Interface mutations in a minibinder against a Solidesulfovibrio protein

The target is the pyridoxamine 5'-phosphate oxidase N-terminal domain-containing protein from Solidesulfovibrio.

Target sequence: MNAAAAIRQLLADASLGVLATAGPAGPLTSLMAFAVESPSSLVMATLPDTRKWRNMLADPRISLLVDDRETALDRGSVRALTLAGRHEPGTEAQRQAGFDVLGRRHPHLAGLLARPEIALIRLQVTSYLLLTGPTDAAYLTSLDEASATEAAGQDSGPIPPAPRR

Starting binder sequence: SEEEKAKRMKEYAKDLAETLEALMLLPGMYEKVKKATKNGKTPNQVLEQVIEAKSEEEIIQILKDNGLEEYAKVAEEFFAQAKAQEAQQ

All structures and binding effects described here are predicted by computation, and none has been measured experimentally.

(1) The binder mutations E18→R and A82→P give a large predicted loss against the starting design, the initial running best. In helix 1, E18 hydrogen-bonds to target T46 and the backbone of target L47, and forms a salt bridge with target K52. Arginine would put a positive charge beside that lysine, while proline may distort helix 5, where A82 grazes target R51. The mutant cannot be placed reliably on the target, so both explanations are inferences.

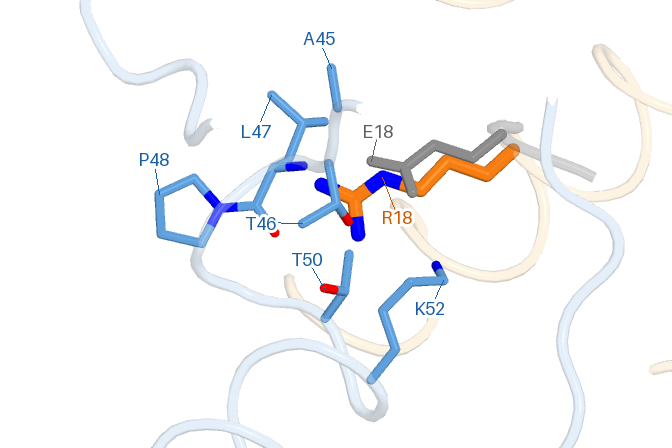
E18→R overlaid on the earlier pose near target T46, L47 and K52, with the old side chain gray, the new one orange and target residues blue. In every panel, a dashed line is a polar contact in that particular model; the text follows the consensus of the predictions, so the two can differ.

(2) With E11→N and Q89→Y, the binder is predicted to bind more weakly. E11 in helix 1 rests against target D49 and T50 and pairs with target R54, a salt bridge that neutral asparagine cannot make. Q89, at the binder's C terminus, touches target A25. The new contacts are uncertain, and either mutation could be responsible.

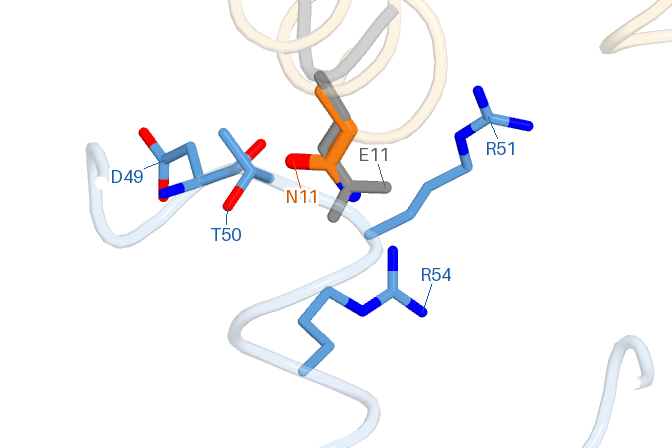
E11→N beside target D49, T50 and R54.

(3) A large predicted loss follows from E18→G and L23→T. Glycine removes the carboxylate that engages target T46, L47 and K52, and may also loosen helix 1. Later in that helix, threonine offers target L31 less hydrophobic surface than L23 does. No dependable model of the complex emerges to distinguish these possibilities.

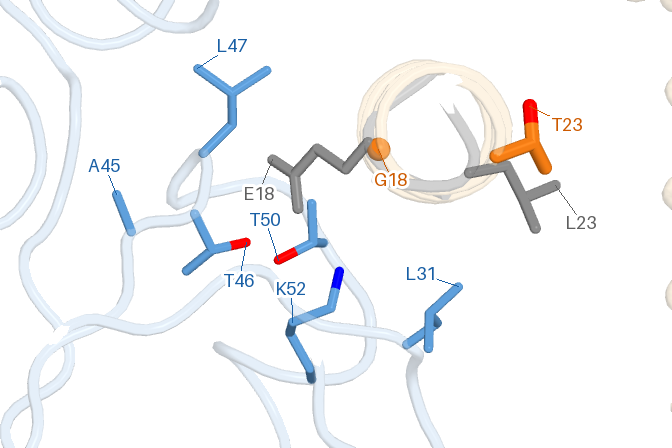
E18→G and L23→T overlaid on the earlier pose, with target L31, T46, L47 and K52.

(4) The mutant carrying D15→E and L26→A is predicted to bind much more tightly and becomes the running best. In helix 1, E15 retains the aspartate's packing against target T50 and R51, along with the backbone hydrogen bond and salt bridge to R51, but gives up the bridge to target K52. In the following loop, A26 lacks the leucine's steady contact with target L16. Elsewhere, binder E21, L25 and I51 gain contacts with target L112, L109 and R115, respectively, while L25 leaves target A33 and H108. Binder R8 also no longer lies close to the like charge of target R54. The binder may therefore settle into a better overall fit, although neither mutation can be credited alone.

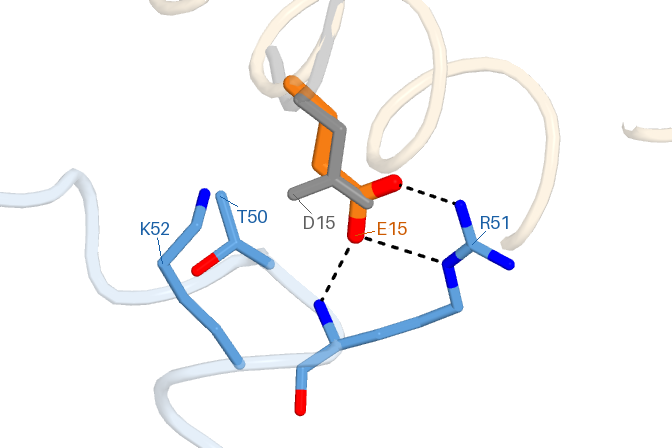
D15→E beside target T50, R51 and K52.

(5) Combining E15→R with Q85→F produces a large predicted loss. Arginine replaces an acid paired with target R51 and close to target K52, so charge repulsion is a plausible cause. Q85 in helix 5 has only marginal contact with target R51, and with no reliable placement of the mutant, the effect of phenylalanine there is unresolved.

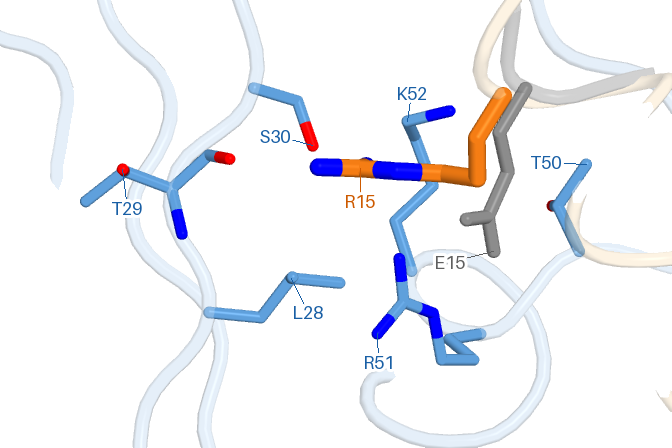
E15→R overlaid on the earlier pose, with target T50, R51 and K52.

(6) The E11→A and E18→R mutant is predicted to bind far more weakly. Its position on the target is uncertain, but it lacks the acids that pair with target R54 and K52 in the running best. E18→R has now accompanied a large predicted loss with two different partners, which suggests that this site tolerates charge reversal poorly.

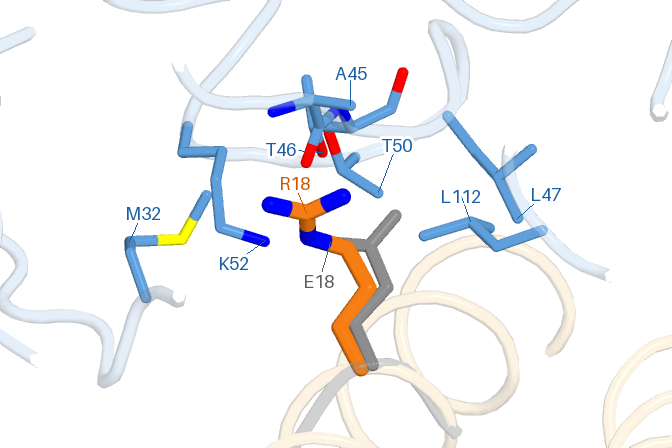
E18→R overlaid on the earlier pose, with target T46, L47 and K52.

(7) Together, K14→H and T19→E yield a predicted gain, and both helix 1 mutations enter the running best. H14 stays against target L47 but loses the lysine's packing and salt bridge with target D49. Binder K10 takes over both interactions, and E18 adds packing against target L47. E19 only brushes target S30 and L31, where T19 has no persistent contact. The benefit may thus come through neighboring binder residues more than through the new side chains themselves.

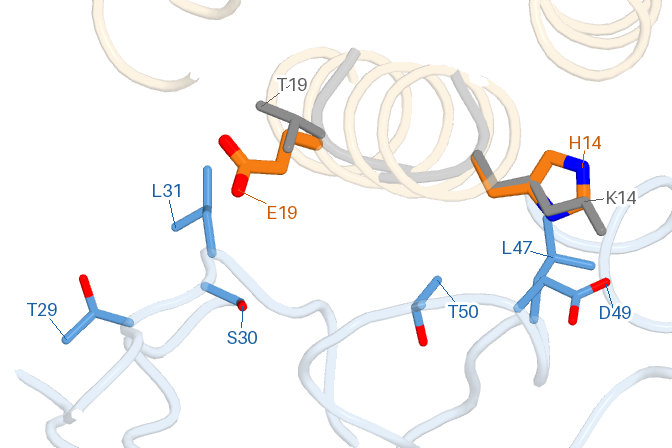
K14→H and T19→E with target S30, L31, L47 and D49.

(8) For E11→H with A26→F, the result is a large predicted loss. H11 still lies against target D49 and T50 and makes hydrogen bonds to the D49 backbone and target R54, but the glutamate's salt bridge is gone. F26 reaches target L31, whereas A26 only grazes target L16, and binder L25 regains target H108. Meanwhile, target R51 loses its packing with binder Y12 and E15 and its salt bridge to E15. The added contacts apparently fail to make up for those surrendered at the two target arginines.

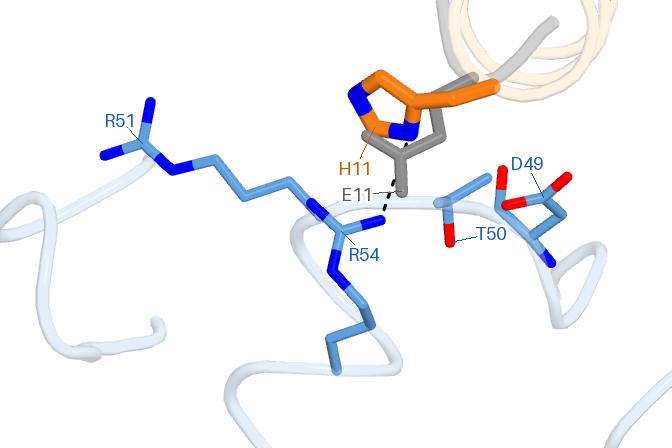
E11→H beside target D49, T50, R51 and R54.

(9) Introducing E11→D and E48→K gives a mutant predicted to bind much more weakly. Aspartate preserves the charge at position 11 but is shorter, and may reach target R54 less easily. In helix 3, E48 lightly touches target G111, and lysine could bring an unfavorable charge near target R115. Both ideas are tentative because the mutant has no well-defined binding arrangement.

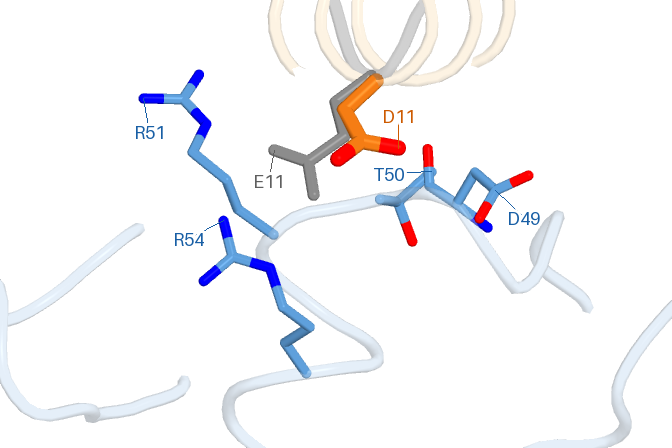
E11→D overlaid on the earlier pose, with target D49, T50 and R54.

(10) The pair E19→K and E21→L brings a predicted gain and is carried into the running best. In helix 1, L21 sits against target L109 and L112 just as the glutamate does, but a hydrophobic side chain should suit those leucines better than a charged one. K19 makes no lasting contact, giving up the glutamate's faint touch on target S30 and L31, and binder L25 loses target L16. The better match at position 21 is the likelier explanation, though it is not tested alone.

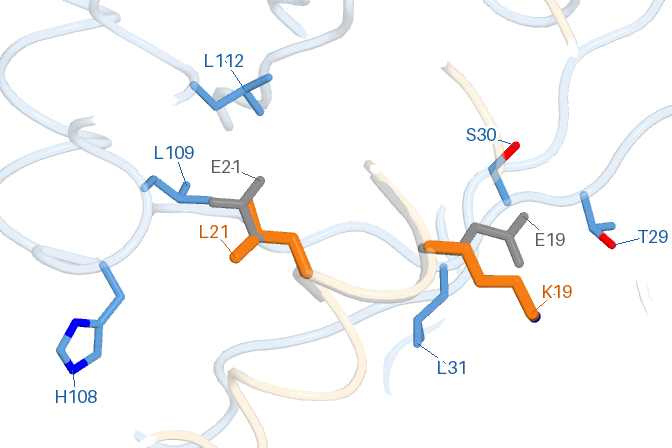
E21→L and E19→K with target S30, L31, L109 and L112.

(11) E18→H and E48→L lead to a large predicted loss. In the running best, E18 engages target T46, L47 and K52, and E48 now forms a salt bridge with target R115. Neither replacement supplies a negative charge, so the bridges to K52 and R115 are presumably forfeited, although the mutant's contacts cannot be assigned with confidence.

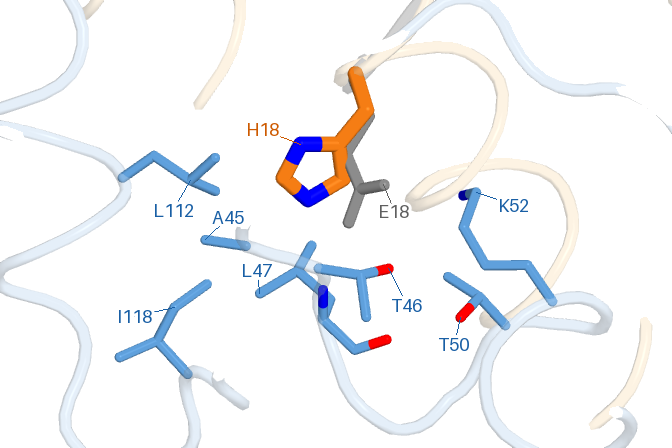
E18→H overlaid on the earlier pose, with target T46, L47 and K52.

(12) With R8→K and N44→D, predicted binding is essentially unchanged, and the running best stays as it is. Neither arginine nor lysine at position 8 of helix 1 holds a steady target contact. In helix 3, N44 hydrogen-bonds to the backbone of target H108, whereas D44 only skims that residue. This suggests that the hydrogen bond contributes little.

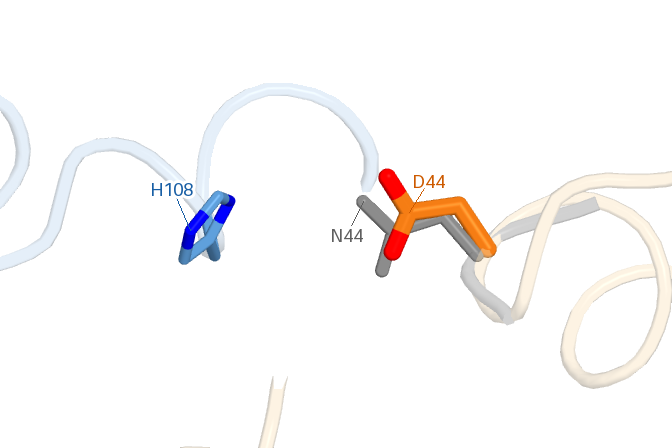
N44→D beside target H108.

(13) A binder bearing A22→D and Y30→F is predicted to bind far more weakly. A22 in helix 1 lies against target L31, where aspartate would press a charge onto a hydrophobic surface. Y30 in helix 2 contacts target H108, and phenylalanine keeps its ring while dropping the hydroxyl. A22→D seems the more disruptive mutation, but there is no trustworthy model of the complex to support this.

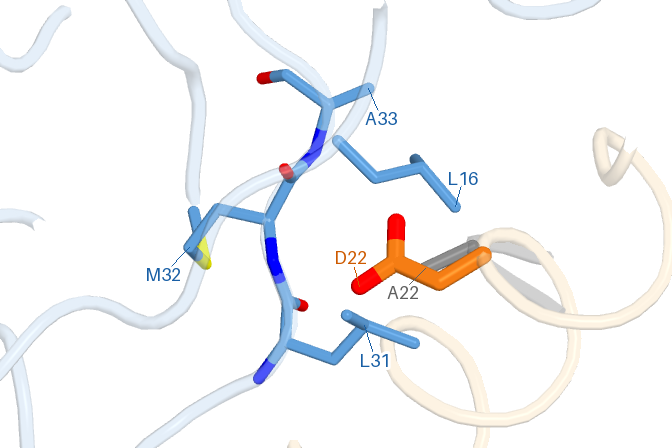
A22→D overlaid on the earlier pose, with target L16, L31 and A33.

(14) The mutations R8→A and E18→Y result in a large predicted loss. R8 has no stable partner on the target, which points toward position 18. Tyrosine is bulky and uncharged, and is unlikely to reproduce the glutamate's bonds to target T46, L47 and K52. How this mutant would sit on the target remains unclear.

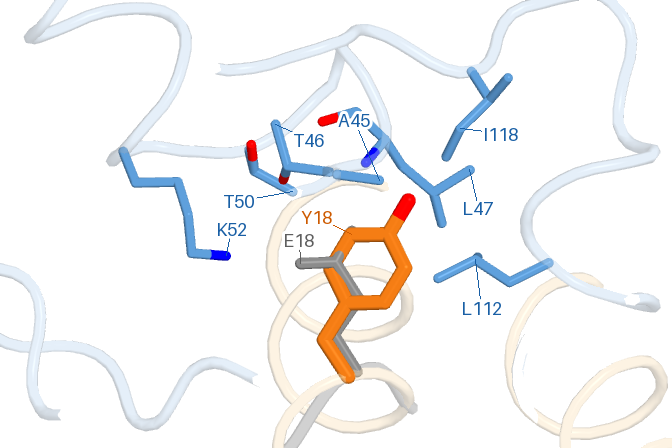
E18→Y overlaid on the earlier pose, with target T46, L47 and K52.

(15) The L23→I and F78→M mutant is predicted to bind more weakly. L23 rests on target L31, but isoleucine, which branches closer to the backbone, scarcely reaches it. In helix 5, M78 lacks the phenylalanine's marginal contact with target R51, while binder L25 picks up target H108. Poorer packing against target L31 may explain the result, though position 78 could contribute.

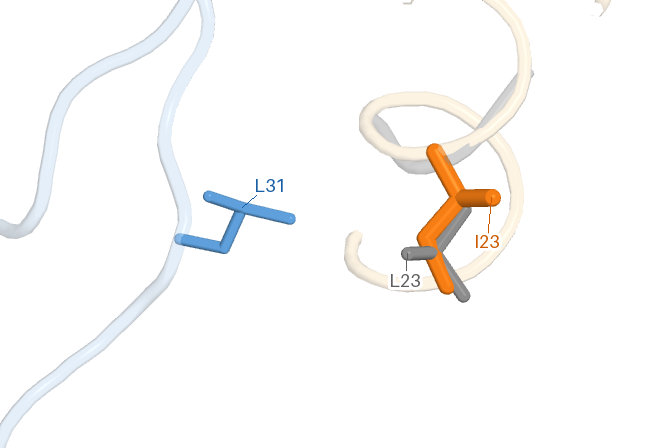
L23→I beside target L31.

The best design overall is mutant 10, which is predicted to bind much more tightly than the starting design. Relative to the start, it carries K14→H, D15→E, T19→K, E21→L and L26→A.

Final binder sequence: SEEEKAKRMKEYAHELAEKLLALMLAPGMYEKVKKATKNGKTPNQVLEQVIEAKSEEEIIQILKDNGLEEYAKVAEEFFAQAKAQEAQQ

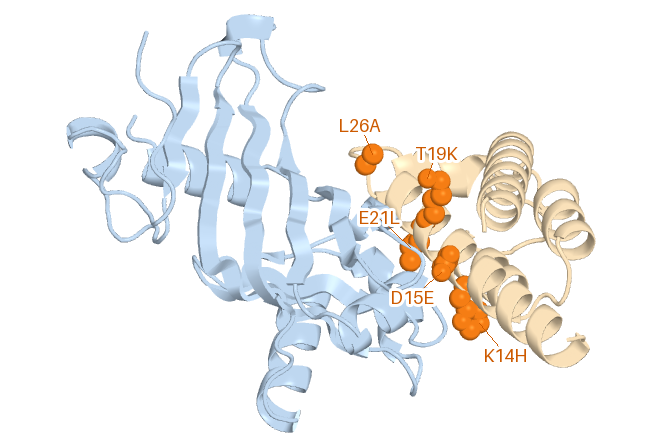
The final complex, with the target pale blue, the binder pale orange and the side chains that differ from the start as orange spheres.

The predictions favor a binder whose first helix presents glutamates to the target's basic residues: E11 to target R54, E15 to target R51, and E18 to target K52, with hydrogen bonds from E18 to target T46 and the L47 backbone. Every replacement of these glutamates accompanies a predicted loss, even aspartate at position 11, although each is paired with a second mutation. Around them, binder K10 pairs with target D49, and the rings of Y12 and H14 lie against target R51 and L47.

Farther along that helix, the predictions favor nonpolar side chains: leucine at 21 for target L109 and L112, alanine at 22 and leucine at 23 for target L31, and leucine at 25 for target H106 and L109. Binder Y30 meets target H108, while helix 3 supplies I51 for packing against target L47 and R115, and the acids E48 and E52 for pairing with R115. Binder positions 8, 19 and 44 appear more permissive. The changes to avoid, on these predictions, are removing or reversing the interface acids, placing a charge at 22, using a β-branched residue at 23 and, less certainly, adding a bulky ring at 26.